# Mutations in a minibinder against a bacterial histidine phosphatase family protein

Target sequence: MLIIVRHGRTVANAKGLLQGRIDNPLDVQGLRQAQHIARALGHVDVVISSPLQRALQTAEPLGLPCRVDQRWVELDYGEWDEKPVSEITKEQWASWRSDSSFTPPGGESLQQLDTRIAEACEELLPEAEKSNIAVFTHVSPIKSAVSWTLGAEQQISWSLNVGQAQITRIAIREGRPVLVSFNETWHLEDE

Starting minibinder sequence: SIDLSDFDFDIKELKDKKGNPIYLLSVSEKKTGKSASSVVYETDDNFDIDGRYIKQIKPYKEYKS

The predicted pose of the binder on its target:
């Protein structure tokens, strides 16, 4: 099974900032979320993570050796990195939604992201059929992996909500990916 | 054992690359906001109303018919 996890909360998430390649650590709540994730994953054979601290820290409570794969890093927002989400204009959002080749200045397009995530997922298919692989990553890679699983249009990424510290589970059946569950948040405590 | 009034249900229509519909069912517990989602087909063989995972989803190549 391929089990894909969004990292826990950071201070940038709490402040409503775009968070791409900037290497922010988890905040206190993010560290609590990581503990809940570890209990919810069940048996895990292999741990893979994005190189960014927030993903690595989210994987730490599993206590397993972690393999870093650069292809699971968040979308490169380029010059938009660390901007308040509110500073991105409606026109900029509309351009981004309508054109998957659009690139934030100095950044990466959703087409480029989809290419690297599809390669990573295809490479894992044989192993994921025989073992439980947990991947610790970010919003855009998760949306891309779900789109890949479903054979869906790229635009569905704009219709998907990926919660903080969510779990997504993809079974491999006869060499083919099957979405078992998406955006699980039942493991999180919220008072 | 399950009280459906404790849950919110949402169905979202997505499309595959051929334009065929894909239906995503989301189930949320009202008190906590805890949720899960999965793909639902017209003939739902494996839907679990307890808010647990939908177990047996058709292979993705069935979307290509």
């Amino acid at each position: 099974m391929l089990i894909i996890v969004r990292h826990g909360r950071t201070v940038a998430n709490a402040k409503g900032l775009l968070q791409g390649r900037i290497d922010n650590p988890l905040d206190v709540q993010g560290l609590r979320q990581a503990q809940h994730i570890a209990r919810a994953l069940g048996h895990v054979d292999v741990v893979i993570s994005s190189p960014l601290q927030r993903a690595l820290q989210t994987a730490e409570p599993l206590g397993l050796p972690c393999r870093v794969d650069q292809r699971w890093v968040e979308l490169d927002y380029g010059e938009w990195d660390e901007k308040p989400v509110s500073e991105i204009t409606k026109e900029q959002w509309a351009s981004w939604r309508s054109d998957s080749s659009f690139t934030p200045p100095g950044g990466e397009s959703l087409q480029q992201l989809d290419t690297r995530i599809a390669e990573a997922c295809e490479e894992l298919l044989p192993e994921a059929e025989k073992s439980n692989i947990a991947v610790f990553t970010h919003v855009s890679p998760i949306k891309s992996a779900v789109s890949w699983t479903l054979g869906a249009e790229q635009q569905i990424s704009w219709s998907l909500n990926v919660g903080q510290a969510q779990i997504t589970r993809i079974a491999i059946r006869e060499g083919r990916p099957v979405l078992v569950s998406f955006n699980e948040t039942w493991h999180l405590e919220d008072e | 054992s399950i009280d459906l009034s404790d849950f919110d249900f949402d169905i979202k229509e997505l499309k595959d690359k051929k334009g065929n519909p894909i239906y995503l069912l989301s189930v949320s517990e009202k008190k906590t906001g805890k949720s899960a989602s999965s793909v639902v087909y017209e003939t739902d063989d494996n839907f679990d109303i307890d808010g647990r995972y939908i177990k047996q989803i058709k292979p993705y190549k069935e979307y290509k018919s």

The site lay mainly in the C-terminal part of the target, a bacterial histidine phosphatase family protein. It comprised helical residues Ala40, Leu150, Ile156 and Ser159, a strand from Leu179 to Phe182, and loop residues Gly151 to Glu153, Leu160 and Asn183 to Glu191. All structures and binding effects were computed, and would need to be confirmed by experiment.

Each candidate was made by mutating the reference, the best binder up to that point, and was compared with it. The first reference was the 65-residue starting design, which could not be placed reliably on the target.

## p.Lys34Ile and p.Tyr53Gln

When p.Lys34Ile and p.Tyr53Gln were introduced, the predicted complex was weaker. The binder lost a positive charge from its third strand and an aromatic ring from its helix. Neither candidate nor reference had a dependable binding geometry, so contacts could not explain the decline.

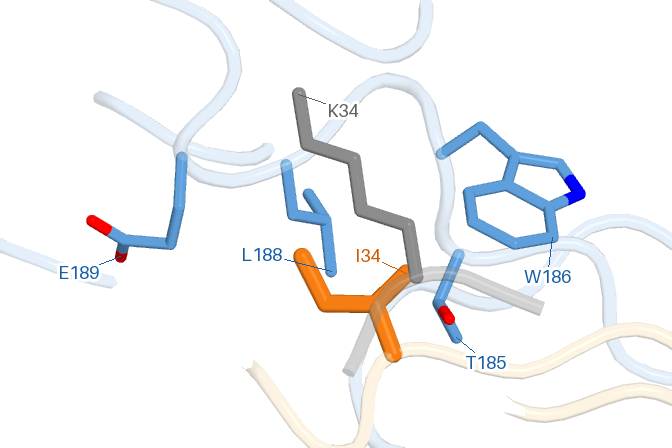
Binder mutation p.Lys34Ile, with the old side chain in gray, the new one in orange, and target Thr185, Trp186, Leu188 and Glu189 in blue. Only one of the repeated predictions is pictured each time, with dashes for its possible hydrogen bonds; the description keeps to bonds found in a majority of the models.

## p.Ser37Ile and p.Tyr60Trp

By the model's reckoning, the candidate with p.Ser37Ile and p.Tyr60Trp was a weaker binder than the reference. Both mutations added bulk, to the third strand and the helix respectively. The binder's placement remained uncertain, and the pair was discarded.

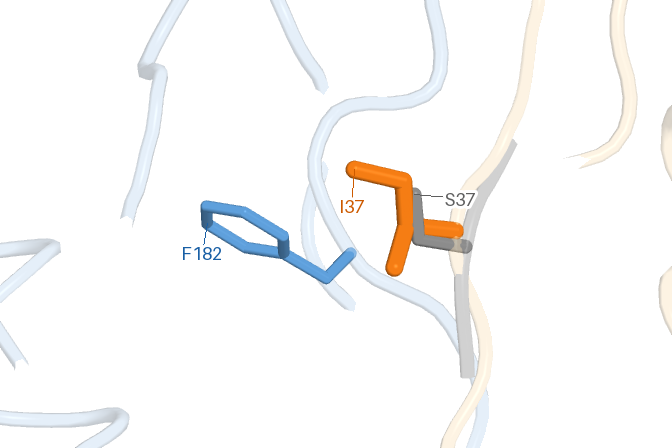
Binder mutation p.Ser37Ile, shown with target Phe182.

## p.Tyr53Phe and p.Tyr60Glu

The predicted consequence of p.Tyr53Phe and p.Tyr60Glu was preserved binding. One helix tyrosine lost its hydroxyl and the other gave way to an acidic side chain. Without a defined interface, this tolerance said little about either position, and the reference was unchanged.

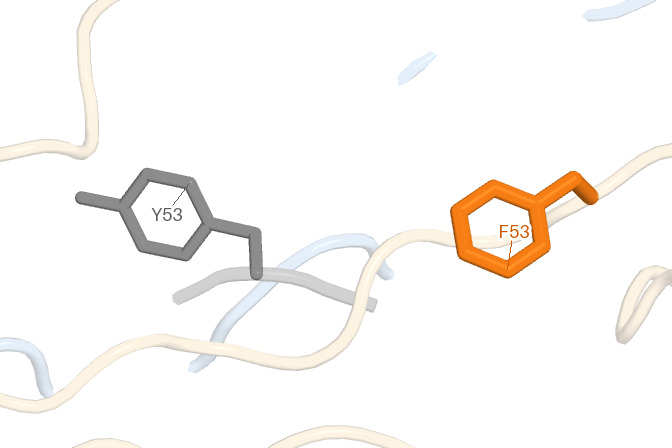
Binder mutation p.Tyr53Phe, with the old binder superposed on the new pose and no target residue near enough to draw.

## p.Ser37Ile

The p.Ser37Ile candidate was predicted to bind the target worse. Isoleucine generally suits β-strands, yet replacing this small polar residue was unfavorable even without p.Tyr60Trp. No trustworthy contacts were available to show why.

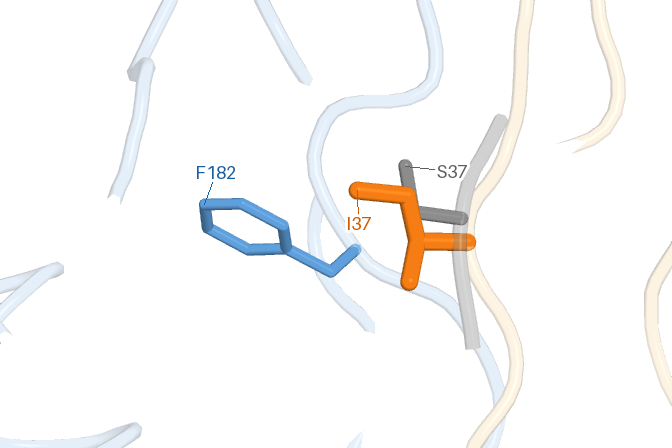
The single binder mutation p.Ser37Ile, with target Phe182.

## p.Ile22Gln and p.Ser38Gly

With p.Ile22Gln and p.Ser38Gly in place, the modelled complex was weaker. The binding mode was still unresolved. Both replacements, in the binder's second and third strands, favor β-structure less than the original residues, so a less stable sheet was one possible cause.

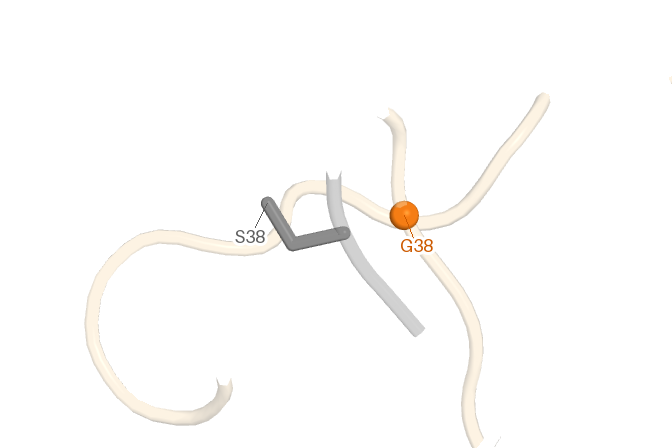
Binder mutation p.Ser38Gly, with the old binder overlaid on the new pose and no target residue within drawing range.

## p.Thr32Ser and p.Lys61Arg

The model rated the candidate with p.Thr32Ser and p.Lys61Arg about as good a binder as the reference. These conservative mutations kept a hydroxyl in a binder loop and a positive charge on the helix. They left the binder's orientation unsettled, and the pair was not adopted.

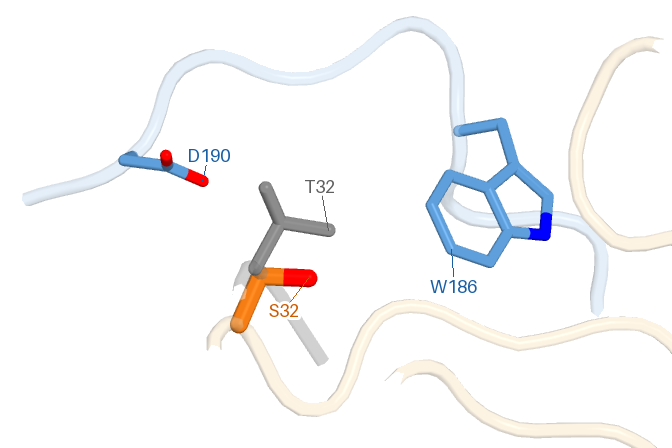
Binder mutation p.Thr32Ser, shown with target Trp186 and Asp190.

## p.Ser35Asp, p.Ser38Asp, p.Val39Leu and p.Tyr60Met

The computed consequence of p.Ser35Asp, p.Ser38Asp, p.Val39Leu and p.Tyr60Met was weakened binding. Aspartate is a poor strand former, and placing it twice in the binder's third strand may have been costly. With simultaneous mutations and no reliable pose, however, none could be singled out.

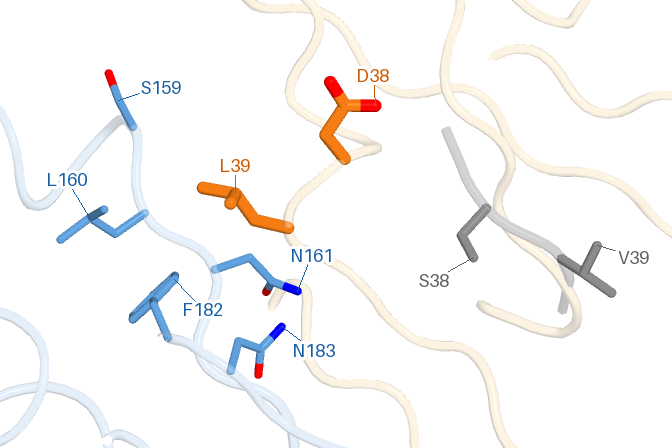
Binder mutations p.Val39Leu and p.Ser38Asp, with the old binder superposed on the new pose beside target Ser159, Leu160, Asn161, Phe182 and Asn183.

## p.Lys34Gln and p.Val39Met

The candidate carrying p.Lys34Gln and p.Val39Met was expected to bind the target worse. Its third strand lost a positive charge and a β-branched side chain. This echoed the earlier removal of binder Lys34, although each case included another mutation and neither yielded interpretable contacts.

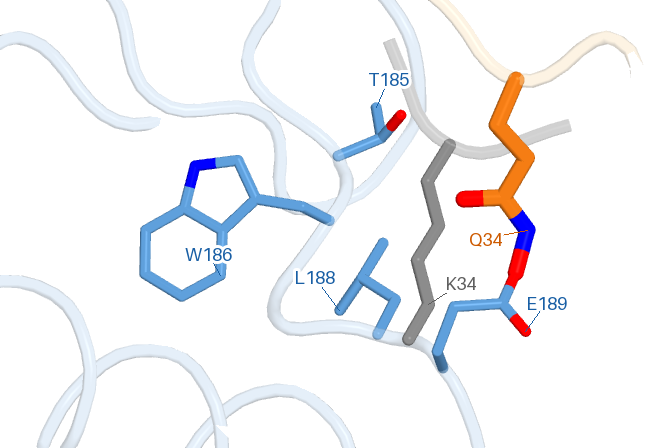
Binder mutation p.Lys34Gln, shown with target Thr185, Trp186, Leu188 and Glu189.

## p.Pro59Ser

When p.Pro59Ser was introduced, the predicted complex was tighter. The binder now took up a well-defined position, although its Ser59 made no persistent contact with the target. Proline lacks the backbone amide hydrogen needed for helical hydrogen bonding, so its removal may have acted indirectly by regularizing the binder's helix. This candidate became the reference.

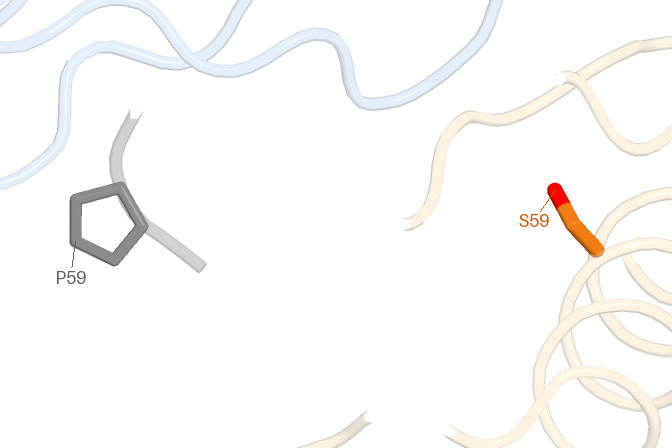
Binder mutation p.Pro59Ser, with the old binder laid over the new pose and no target residue close enough to show.

## p.Lys34Arg and p.Lys55Asp

By the model's estimate, the candidate with p.Lys34Arg and p.Lys55Asp was a stronger binder than the reference. Binder Lys34 had rested against target Thr185, Trp186 and Leu188 and hydrogen-bonded to the backbone of Glu189. Arginine, also long and basic, kept that packing and bonded to the backbone of Leu188 instead.

Position 55, on the binder's helix, had no lasting target contact before or after, while binder Thr32 lost its contact with target Asp190. These changes did not clearly account for the gain. Both mutations were carried forward.

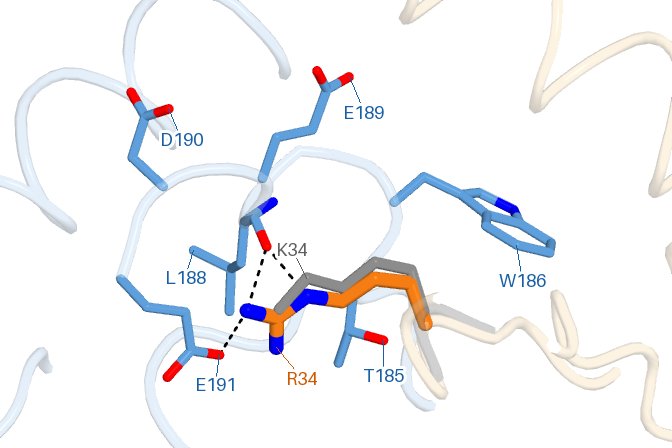
Binder mutation p.Lys34Arg, shown with target Thr185, Trp186 and Leu188 to Glu191.

## p.Lys17Arg and p.Ser35Gly

The modelled consequence of p.Lys17Arg and p.Ser35Gly was strengthened binding. Lys17, in a binder loop, had lain along target Gly151, Ala152 and Glu153, sharing a main-chain hydrogen bond with Gly151. Arg17 retained these contacts and added a hydrogen bond to the Ala152 backbone and a salt bridge to Glu153. Its guanidinium group suited this acidic loop, being able to engage a carbonyl and a carboxylate together.

Binder Gly35 kept the backbone hydrogen bonding that serine had made with target Thr185. Arginine was therefore the likelier contributor, though it was not tested alone. Both mutations entered the reference.

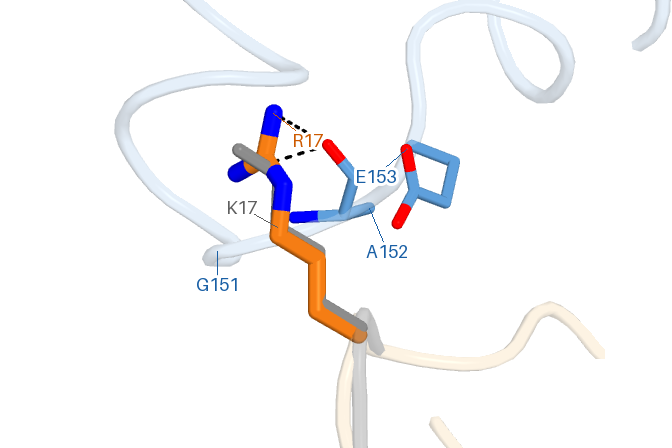
Binder mutation p.Lys17Arg, shown with target Gly151, Ala152 and Glu153.

## p.Glu29His, p.Thr32Ser, p.Ala36Ser and p.Tyr41Trp

The candidate combining p.Glu29His, p.Thr32Ser, p.Ala36Ser and p.Tyr41Trp was predicted to bind the target better. In the binder's third strand, Ser36 preserved alanine's packing against target Glu184 and Trp186, and its hydroxyl added a hydrogen bond to Trp186. The larger ring system of binder Trp41 settled against target Leu150, which tyrosine had only grazed.

Binder Ser32, unlike the threonine before it, contacted target Asp190 and formed a main-chain hydrogen bond with Glu191. Binder His29, in the second strand, brushed target Trp186, whereas glutamate had made no consistent contact. Elsewhere, binder Arg34 gained packing and a salt bridge with target Glu191, and binder Ile22 lost contact with target Leu150. The benefit could not be assigned to any one mutation, and all four were retained.

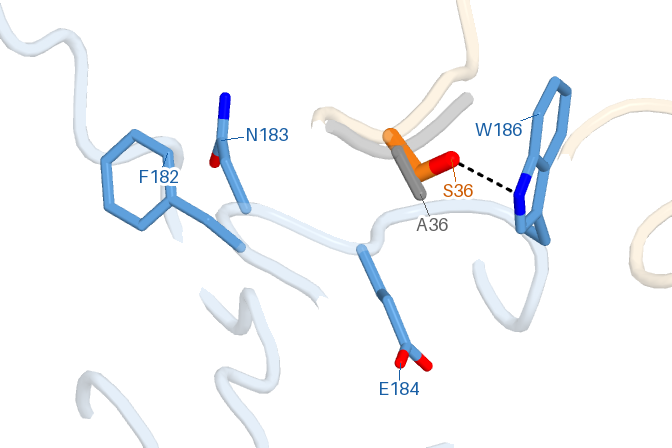
Binder mutation p.Ala36Ser, shown with target Phe182, Asn183, Glu184 and Trp186.

## p.Gly35Arg and p.Tyr63Leu

On introduction of p.Gly35Arg and p.Tyr63Leu, the computed complex was weaker. Binder Arg35 kept the backbone bonding to target Thr185 and added a salt bridge to Glu191. On the binder's helix, Leu63 still lay against target Ala40, Trp186 and His187 but lacked tyrosine's hydrogen bond to the His187 backbone. Losing that bond, or accommodating a large residue at position 35, may have outweighed the new charge pair. Neither mutation was kept.

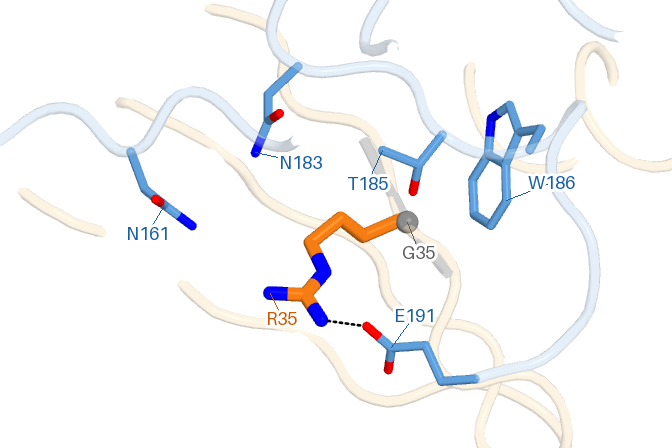
Binder mutation p.Gly35Arg, shown with target Asn161, Asn183, Thr185, Trp186 and Glu191.

## p.Asp16Glu, p.Arg17Tyr, p.Arg34Gln and p.Ser37Ile

The model judged the candidate with p.Asp16Glu, p.Arg17Tyr, p.Arg34Gln and p.Ser37Ile a far weaker binder than the reference. It could no longer be positioned with confidence. In the reference, binder Arg17 and Arg34 had formed salt bridges with target Glu153 and Glu191 respectively, which neutral replacements could not reproduce.

Binder Ser37 had packed and paired its backbone with target Phe182, whereas binder Asp16 had only skimmed target Leu150 to Ala152. Loss of both arginines was a plausible cause, but p.Ser37Ile, unfavorable alone in the starting design, may also have contributed. The candidate was discarded.

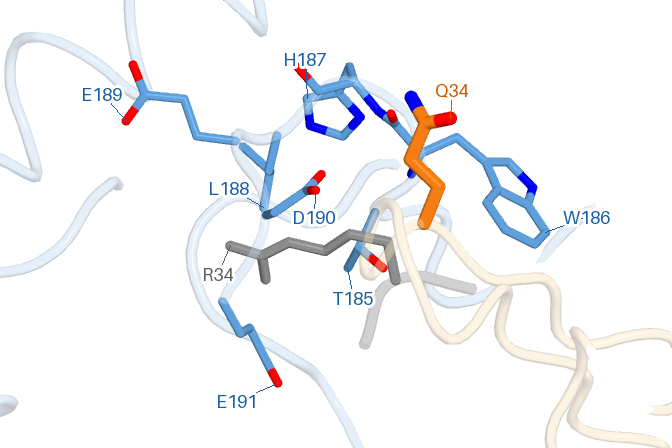
Binder mutation p.Arg34Gln, with the candidate superposed on the earlier design's pose beside target Thr185 to Glu191.

## p.Thr43Asn and p.Gln56Leu

The predicted consequence of p.Thr43Asn and p.Gln56Leu was weakened binding. Binder loop position 43 made no sustained target contact in either form. On the helix, binder Gln56 had lightly touched target Trp186, and leucine added only marginal contacts with Val180 and Ser181.

Elsewhere, binder Arg17 and Leu24 gained packing against target Gly151 and Phe182 respectively, and binder Ser38 hydrogen-bonded to the backbone of target Val180. However, hydrogen bonds from binder Lys12 to the target Ser159 backbone and between binder Ser36 and target Trp186 disappeared. These losses may have mattered more than the gains, and the reference stood.

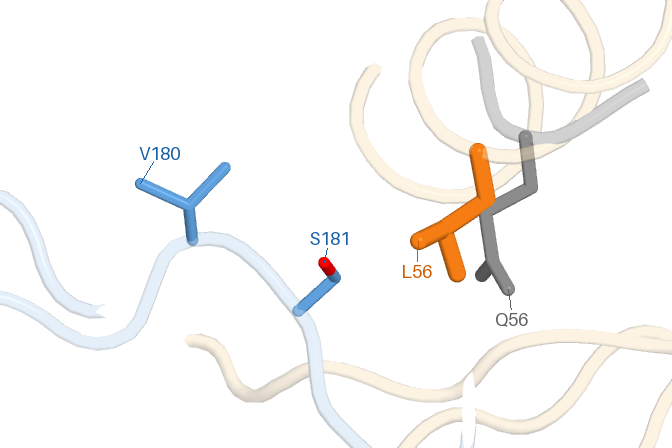
Binder mutation p.Gln56Leu, shown with target Val180 and Ser181.

## Final design and interface preferences

Best design overall: SIDLSDFDFDIKELKDRKGNPIYLLSVSHKKSGRGSSSVVWETDDNFDIDGRYIDQIKSYKEYKS

This design carried p.Lys17Arg, p.Glu29His, p.Thr32Ser, p.Lys34Arg, p.Ser35Gly, p.Ala36Ser, p.Tyr41Trp, p.Lys55Asp and p.Pro59Ser. It was predicted to bind far better than the starting design, through a confidently modelled interface.

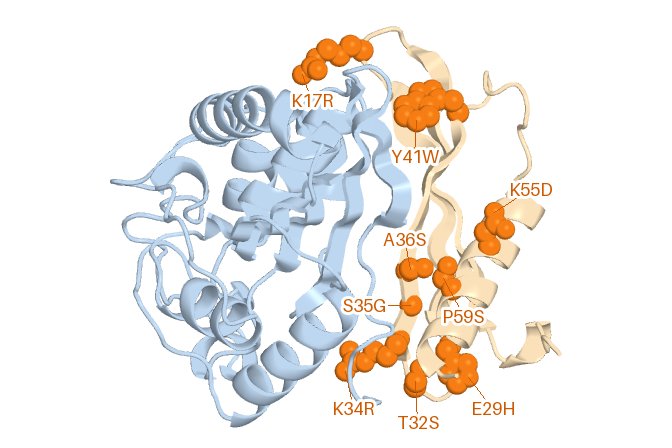
The final complex, with the target in pale blue, the binder in pale orange and side chains differing from the start as orange spheres.

The predictions favored a binder whose third strand paired with the backbone of target Phe182 and Thr185, with small residues at binder positions 35 to 37. They also favored arginines at binder positions 17 and 34, facing target Glu153 and Glu191, while binder Ser32 held the target's C-terminus. Target Trp186 was a hub, contacted by binder Arg34, Ser36, the aromatic Tyr60 and Tyr63, and, through a hydrogen bond to its backbone, Lys64. Hydrophobic binder residues covered the nonpolar surface: Leu14 met target Ile156, Val39 met Leu150 and Leu179, and Trp41 met Leu150. Hydrogen-bond donors at binder Lys12 and Tyr63 reached the target backbone at Ser159 and His187.

The predictions disfavored proline at binder position 59 and isoleucine at 37, each on the evidence of a single mutation. Less certainly, because the mutations came in groups, they argued against neutral residues at binder positions 17 and 34, aspartate or arginine at 35, and leucine in place of Tyr63.